# Fitting a nanobody to a bacterial N-acetyltransferase

The target, a bacterial protein N-acetyltransferase of the RimJ/RimL family, poses a problem of mixed chemistry. Its site sets proline and leucine beside arginine and glutamate, so a binder must cover nonpolar surface while accommodating charges of both signs. All structures and outcomes here come from computation, not from experiment.

Target sequence: MQVPVLTTERLELVSLSKDFLAASLAGERARAEQLGGFELPREWPGTHAPLLRMRLEDLEGDASLQPWLLRALVRPGAGRLMVGYVNFHGAPDERGAVELGYEVFPEHRRQGYAWETVRAVMAWAQREHGIRHFVASVSPGNAPSLAMVRKLGFTRTGSRWDEVDGEELVFEHVTG

Starting nanobody: EVQLVESGGGLVQAGGSLRLSCVASGIDFLPDLMAWYRQPPGNERDWVATIFTDSTVYADSVKGRFTVSRDNAKNTLYLQMNSLEPEDTATYYCWDYDRDIWGQGTLVTVSS

Predicted starting complex, target first:
Amino acid sequence: MQVPVLTTERLELVSLSKDFLAASLAGERARAEQLGGFELPREWPGTHAPLLRMRLEDLEGDASLQPWLLRALVRPGAGRLMVGYVNFHGAPDERGAVELGYEVFPEHRRQGYAWETVRAVMAWAQREHGIRHFVASVSPGNAPSLAMVRKLGFTRTGSRWDEVDGEELVFEHVTG
Amino acid sequence: EVQLVESGGGLVQAGGSLRLSCVASGIDFLPDLMAWYRQPPGNERDWVATIFTDSTVYADSVKGRFTVSRDNAKNTLYLQMNSLEPEDTATYYCWDYDRDIWGQGTLVTVSS
Repeated sequence: MQVPVLTTERLELVSLSKDFLAASLAGERARAEQLGGFELPREWPGTHAPLLRMRLEDLEGDASLQPWLLRALVRPGAGRLMVGYVNFHGAPDERGAVELGYEVFPEHRRQGYAWETVRAVMAWAQREHGIRHFVASVSPGNAPSLAMVRKLGFTRTGSRWDEVDGEELVFEHVTG
Repeated sequence: EVQLVESGGGLVQAGGSLRLSCVASGIDFLPDLMAWYRQPPGNERDWVATIFTDSTVYADSVKGRFTVSRDNAKNTLYLQMNSLEPEDTATYYCWDYDRDIWGQGTLVTVSS
């Protein structure tokens, strides 16, 4: 199944295939760029290797998950540079909720890319799969993400402890 | 109108201590989620600490030296700063997440 590219005002959100993830983890930069159709940041996968490994394992277990998992944020035209990523952590859970995560790479921040991206993937999930329940977990020191979830109308519903990330605040949004 | 007013800033020698206050007015008690931020001269605001319920999380650069506490009877959030370094020089702000309001800031200058 081919996962369609999503577009925003300024970005293409390109789904990352199993082969792309494997090539990235193997250090095969040229092949990863060919498979993705965009230019990778200089240090890829860098600190993201654990995330890529996790998503590769997910896809090896169930290829149908790909639409929910990683998408590269790509700026078309000027070299088609990857400026970040977005994903849901999986398909909808038993409540019908999906949890989203994202990052705009530091040199590309403060241009509204995260806002565009999150709105686009939420609209896609709502339009294509009827999703009405979204979850985000945000580290207490991540002011940009805290501001974003507030602007998106998310409500803080709790917190949880994660052995890797420590204390995280949990926000939820239910659309009408 | 809800307002946050920081105070307690000033000039201090390296190795010294200061206690900052953030008084919330116009509400009956302190918001559940609040934070301290600081803005060094010529730089962007940096996160210092976040308090929610009875839990506090600190930035690595201040961990072990700074302590956040609250006094709900006085509607005041405190930042106790010990072992101050010149790099701690900044304007310090408190922030109310739910209302997205900031105080006016209080300047801390740490001399070497």

Numbering runs sequentially along each chain rather than following an antibody scheme. Every mutation is in the binder, and each mutant is made from and compared with the current lead, initially the starting nanobody.

## F52Q

Problem: Binder F52, in CDR2, rests against the target's P140, E167 and L169. What happens when glutamine replaces it?

Solution: Predicted binding is essentially unchanged, and the current lead stays. Q52 only grazes the target's R156, G158 and L169, which suggests that the phenylalanine's packing contributes little here.

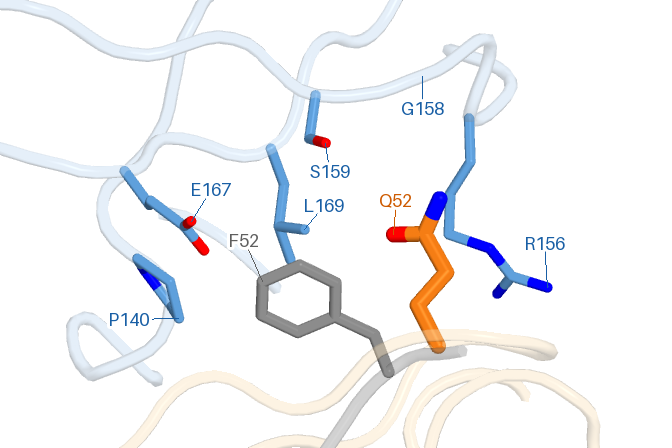
F52Q with target P140, R156, E167 and L169, showing the old side chain in gray, the new one in orange and target residues in blue. Only one of the repeated predictions is pictured each time, with dashes for its possible hydrogen bonds; the discussion ignores those that don't recur across predictions.

## S55K

Problem: Binder S55, in CDR2, has no lasting contact with the target. How does lysine fare?

Solution: The modelled interaction gets stronger, and this mutant becomes the current lead. K55 forms a salt bridge with target E167 and a hydrogen bond with target S159, while binder T53 gains a hydrogen bond to target R156. Lysine's length and positive charge probably let it reach partners that serine cannot.

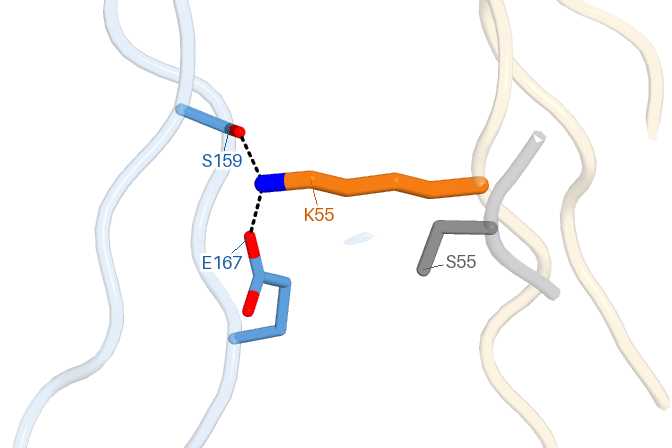
S55K with target S159 and E167.

## T50S and Y97V

Problem: In CDR2, binder T50 lies against target P140 and hydrogen-bonds to its backbone. In CDR3, binder Y97 covers target L146, R150 and F171. What follows from shrinking both?

Solution: Computed binding goes down, so neither mutation is kept. S50 loses the hydrogen bond and hardly reaches P140, while V97 retains only a main-chain hydrogen bond to R150. Lost packing is a likely cause, though the two effects cannot be separated.

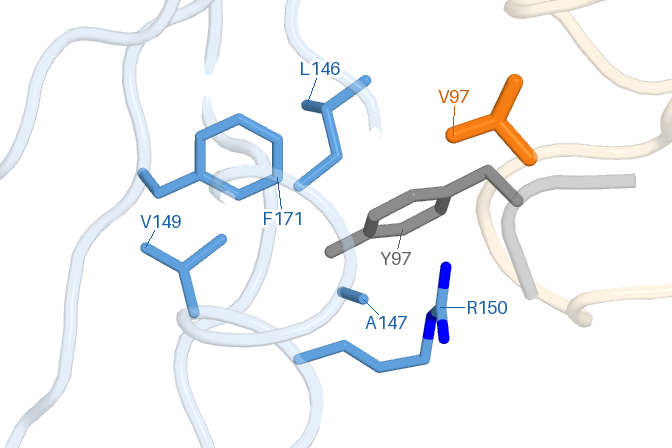
Y97V with target L146, R150 and F171.

## F29S and Y97M

Problem: Binder F29, in CDR1, makes no consistent target contact, whereas Y97 meets target L146, R150 and F171. How do serine and methionine perform in their places?

Solution: This mutant is a far poorer predicted binder and is set aside. S29 also stays off the target, and M97 touches only L146. The lost ring at 97 is the more obvious suspect, but this pair alone cannot rule out an effect of F29S on its loop.

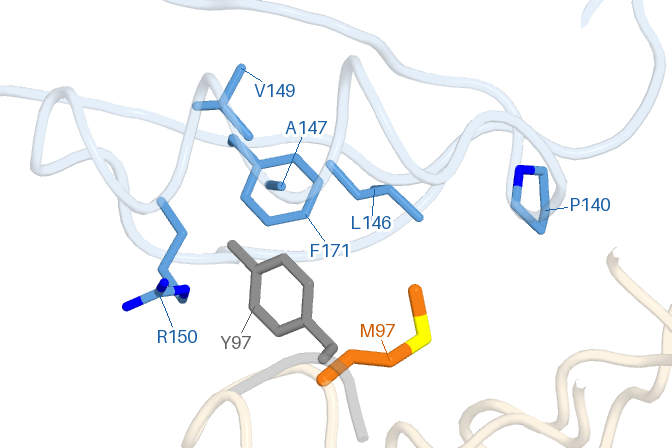
Y97M with target L146, V149, R150 and F171.

## Y97M

Problem: What if Y97, with its contacts to target L146, R150 and F171, becomes methionine while F29 stays?

Solution: Predicted binding is greatly reduced, and the current lead stands. M97 keeps L146 and a main-chain hydrogen bond to R150, but no longer packs with R150 or F171. Binder Y37, in the framework, also loses its hydrogen bonds to the backbone of target G141 and A143. Y97M is thus enough for a large loss, probably because a flexible chain cannot cover this patch as a broad ring does.

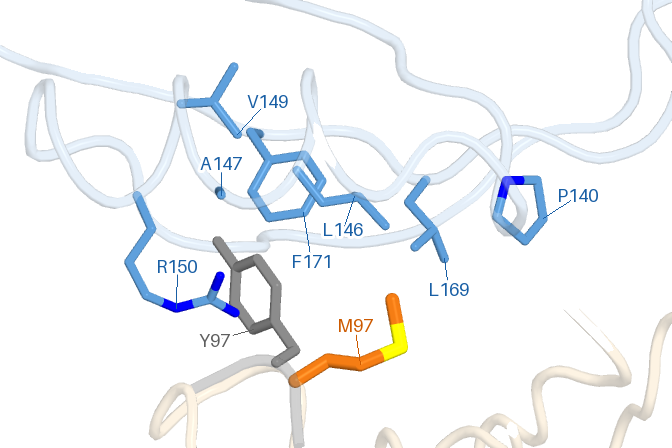
Y97M as a single mutation, with target L146, R150 and F171.

## F52G, T53Y and D98Y

Problem: Binder F52 now contacts target P140, S159 and L169, and T53 hydrogen-bonds to target R156. Binder D98, in CDR3, brushes target R150. What comes of changing all three?

Solution: The modelled interaction gets much weaker, and the mutant is dropped. No reliable binding arrangement emerges, so contacts cannot explain the result. Glycine may loosen CDR2, or the tyrosines may crowd the interface.

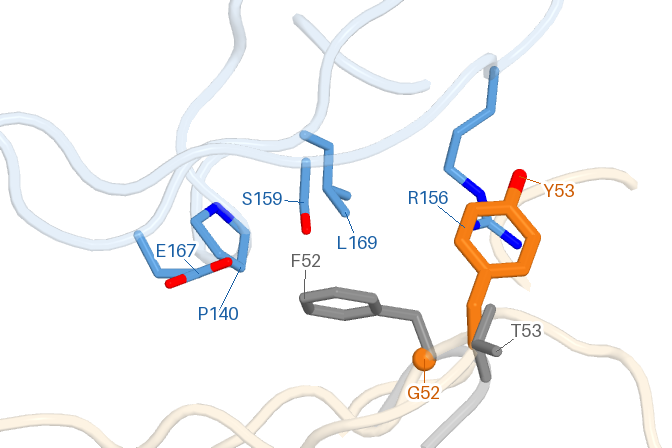
F52G and T53Y laid onto the earlier design's pose, with target P140, R156, S159 and L169.

## D32E and W95Y

Problem: In CDR1, binder D32 forms a salt bridge with target R156. In CDR3, binder W95 sits against target A143 and L146. What do two conservative substitutions do?

Solution: The pair is predicted to destabilize the complex and is not kept. E32 preserves the salt bridge, but Y95 merely skims target R150. The binder shifts, and its Y37 loses contact with target G141 and A143. Tryptophan's larger ring may help seat the binder, although D32E could share the responsibility.

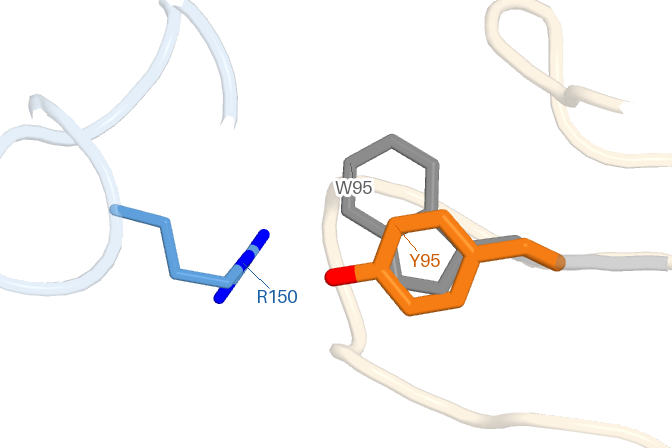
W95Y with target R150, the old binder laid onto the new pose.

## T50I and D100F

Problem: Binder T50 hydrogen-bonds to the backbone of target P140, and binder D100, in CDR3, forms a salt bridge with target R150. What happens when both turn hydrophobic?

Solution: Computed binding falls sharply, leaving the current lead in place. I50 still touches P140 and F100 lies against R150, but both polar links are gone, as are binder Y37's hydrogen bonds to the target backbone. Isoleucine's lack of a hydroxyl or phenylalanine's bulk could be responsible.

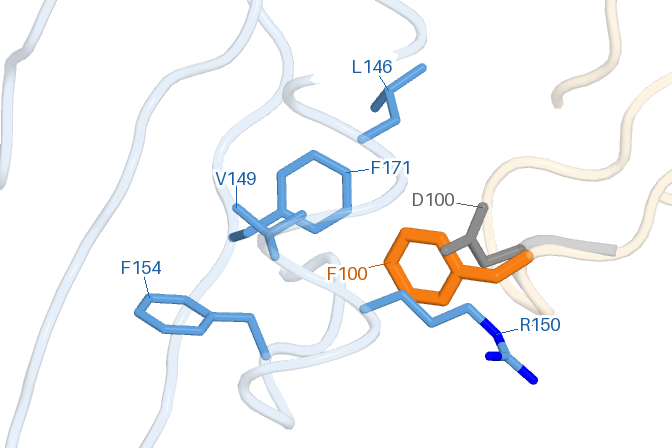
D100F with target L146, R150 and F171, the old binder laid onto the new pose.

## F52Y and D100L

Problem: Binder F52 touches target P140, S159 and L169, while D100 pairs with target R150. How do tyrosine at 52 and leucine at 100 compare?

Solution: Predicted binding is improved, and both mutations enter the current lead. Y52 hydrogen-bonds to target E167 while keeping L169. L100 settles against target A147, R150 and K151, plausibly using the nonpolar stems of the arginine and lysine. Neither mutation can take sole credit, but the salt bridge at 100 is evidently dispensable in this combination.

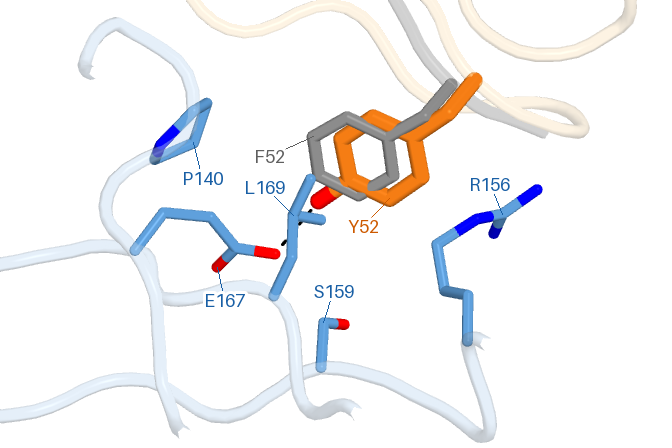
F52Y with target P140, S159, E167 and L169.

## D32E, Y52D and Y97R

Problem: Binder D32 pairs with target R156, Y52 meets target E167 and L169, and Y97 covers target L146, R150 and F171. What results from lengthening the acid and replacing both rings with charged groups?

Solution: The mutant is a much poorer predicted binder and goes no further. Its placement is too uncertain to assign contacts. Repulsion between D52 and target E167, or between R97 and target R150, is plausible, as is the loss of ring packing.

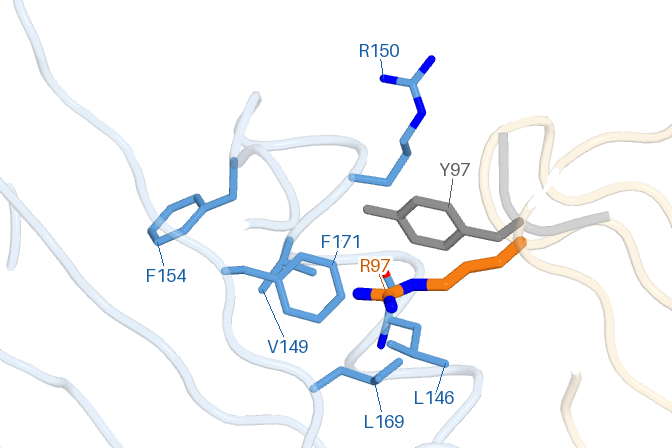
Y97R laid onto the earlier design's pose, with target L146, R150 and F171.

## Y52E

Problem: Binder Y52 hydrogen-bonds to target E167 and touches L169, with target R156 nearby. How does glutamate fare here?

Solution: The modelled interaction gets weaker, so Y52 stays. E52 does form a salt bridge with R156, but gives up E167 and L169, and binder D32 and T53 lose their own links to that arginine. The new acid seems to displace existing partners rather than add to them.

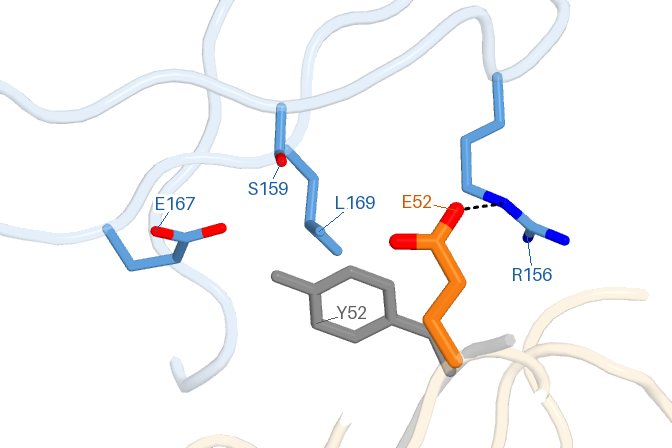
Y52E with target R156, E167 and L169.

## V57E

Problem: Binder V57, in CDR2, nestles against target P140 and E167. What does glutamate do in its place?

Solution: Predicted binding is greatly reduced, and V57 is retained. The model finds no dependable pose. A likely reason is that the mutation swaps a nonpolar contact with P140 for a negative charge beside E167.

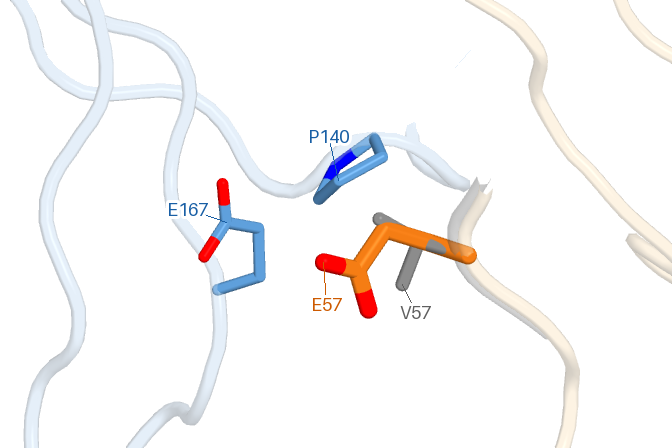
V57E laid onto the earlier design's pose, with target P140 and E167.

## P31S, Y52W and T53D

Problem: Binder P31, in CDR1, has no steady partner on the target. Y52 contacts target E167 and L169, and T53 hydrogen-bonds to target R156. What is the effect of these three mutations together?

Solution: They are predicted to stabilize the complex, and all join the current lead. W52 spreads across target P140, R156, S159, E167 and L169, while D53 forms a salt bridge with R156. S31 remains out of contact. Broader packing and charge pairing probably help, though no mutation is isolated. Unlike E52, an acid at 53 reaches the arginine while leaving room for a ring at 52.

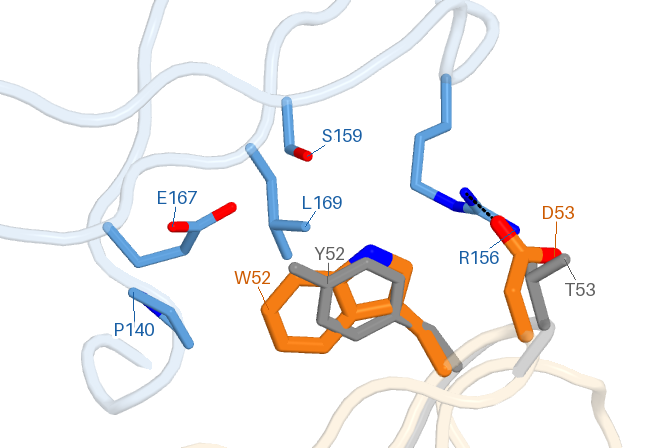
Y52W and T53D with target P140, R156, S159, E167 and L169.

## D98S

Problem: Binder D98 hydrogen-bonds to target R150 through its own main chain. What happens with serine?

Solution: Computed binding stays about the same, and the current lead keeps D98. S98 makes the same bond, which probably explains why the side chain matters little.

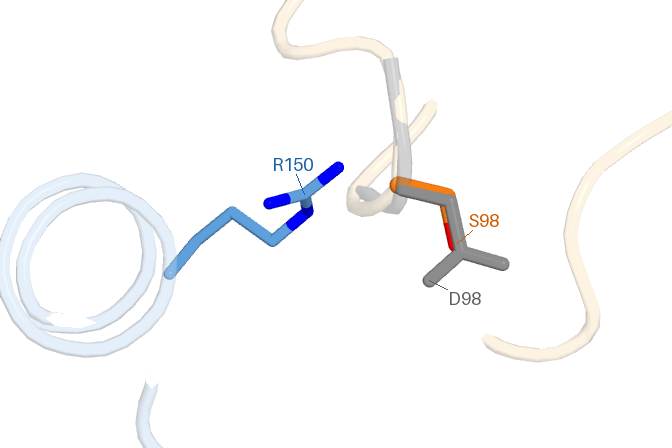
D98S with target R150.

## L33P

Problem: Binder L33, in CDR1, leans on target L169. How does proline compare?

Solution: The modelled interaction gets far weaker, and the mutation is discarded. With no trustworthy pose, the cause is uncertain. Proline is shorter and constrains the backbone, so it may lose the leucine contact or distort the loop.

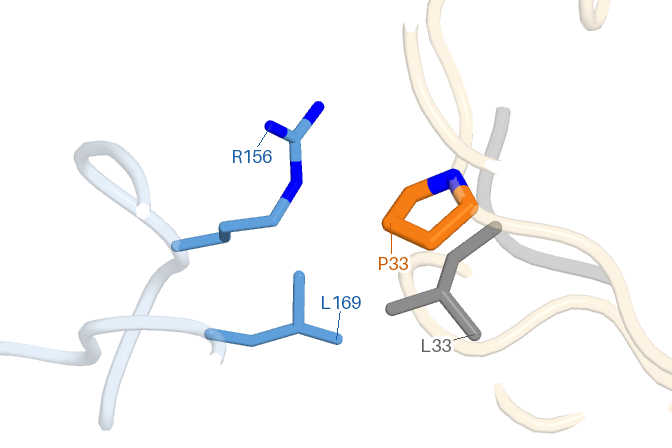
L33P laid onto the earlier design's pose, with target R156 and L169.

## L33Y

Problem: What if the same L33, next to target L169, becomes tyrosine?

Solution: Computed binding drops steeply, so L33 remains. Y33 reaches target R156 and L169, but binder D32 loses its salt bridge with R156. Binder Y37 also trades its hydrogen bonds with target G141 and A143 for one with the P140 backbone. Together with L33P, this suggests a position that needs leucine's particular size and shape.

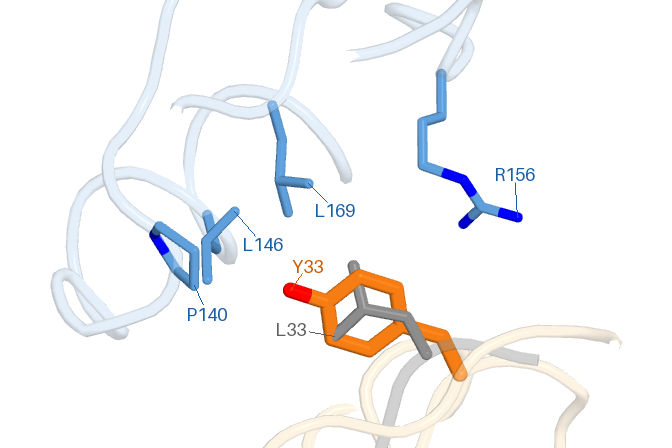
L33Y with target P140, R156 and L169.

## The resulting design

The best design overall carries P31S, F52W, T53D, S55K and D100L relative to the start. It is a far better predicted binder than the starting nanobody, and its interface is modelled with confidence.

Final sequence: EVQLVESGGGLVQAGGSLRLSCVASGIDFLSDLMAWYRQPPGNERDWVATIWDDKTVYADSVKGRFTVSRDNAKNTLYLQMNSLEPEDTATYYCWDYDRLIWGQGTLVTVSS

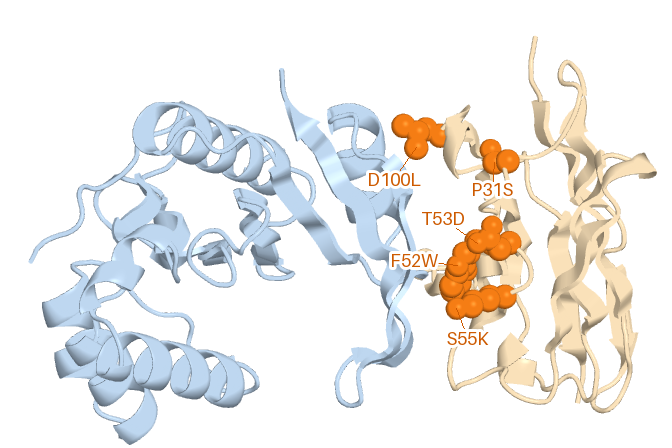
The whole final complex, with the target pale blue, the binder pale orange and side chains that differ from the start as orange spheres.

## What this target wants from a binder

Along the target's helical surface, the predictions favor broad rings and nonpolar packing. Binder Y97 covers target L146, R150 and F171, W95 meets target A143 and L146, and L100 lies along target A147, R150 and K151. The evidence is clearest for Y97.

At the target's strands, they favor well-placed charges: binder D32 and D53 for target R156, and binder K55 for target E167. Binder L33 fits against target L169. Tryptophan at binder position 52 spans this region, though its benefit is seen only alongside other mutations.

Around the target's P140 loop, they favor keeping binder T50 and Y37, which hydrogen-bond to the backbone, with W47 and V57 supplying nonpolar contact. Binder position 98 accepts aspartate or serine.

The predictions disfavor losing the ring at 97, placing glutamate at 52 or 57, and putting proline or tyrosine at 33. A new contact is not expected to help if it displaces the ones that already seat the binder.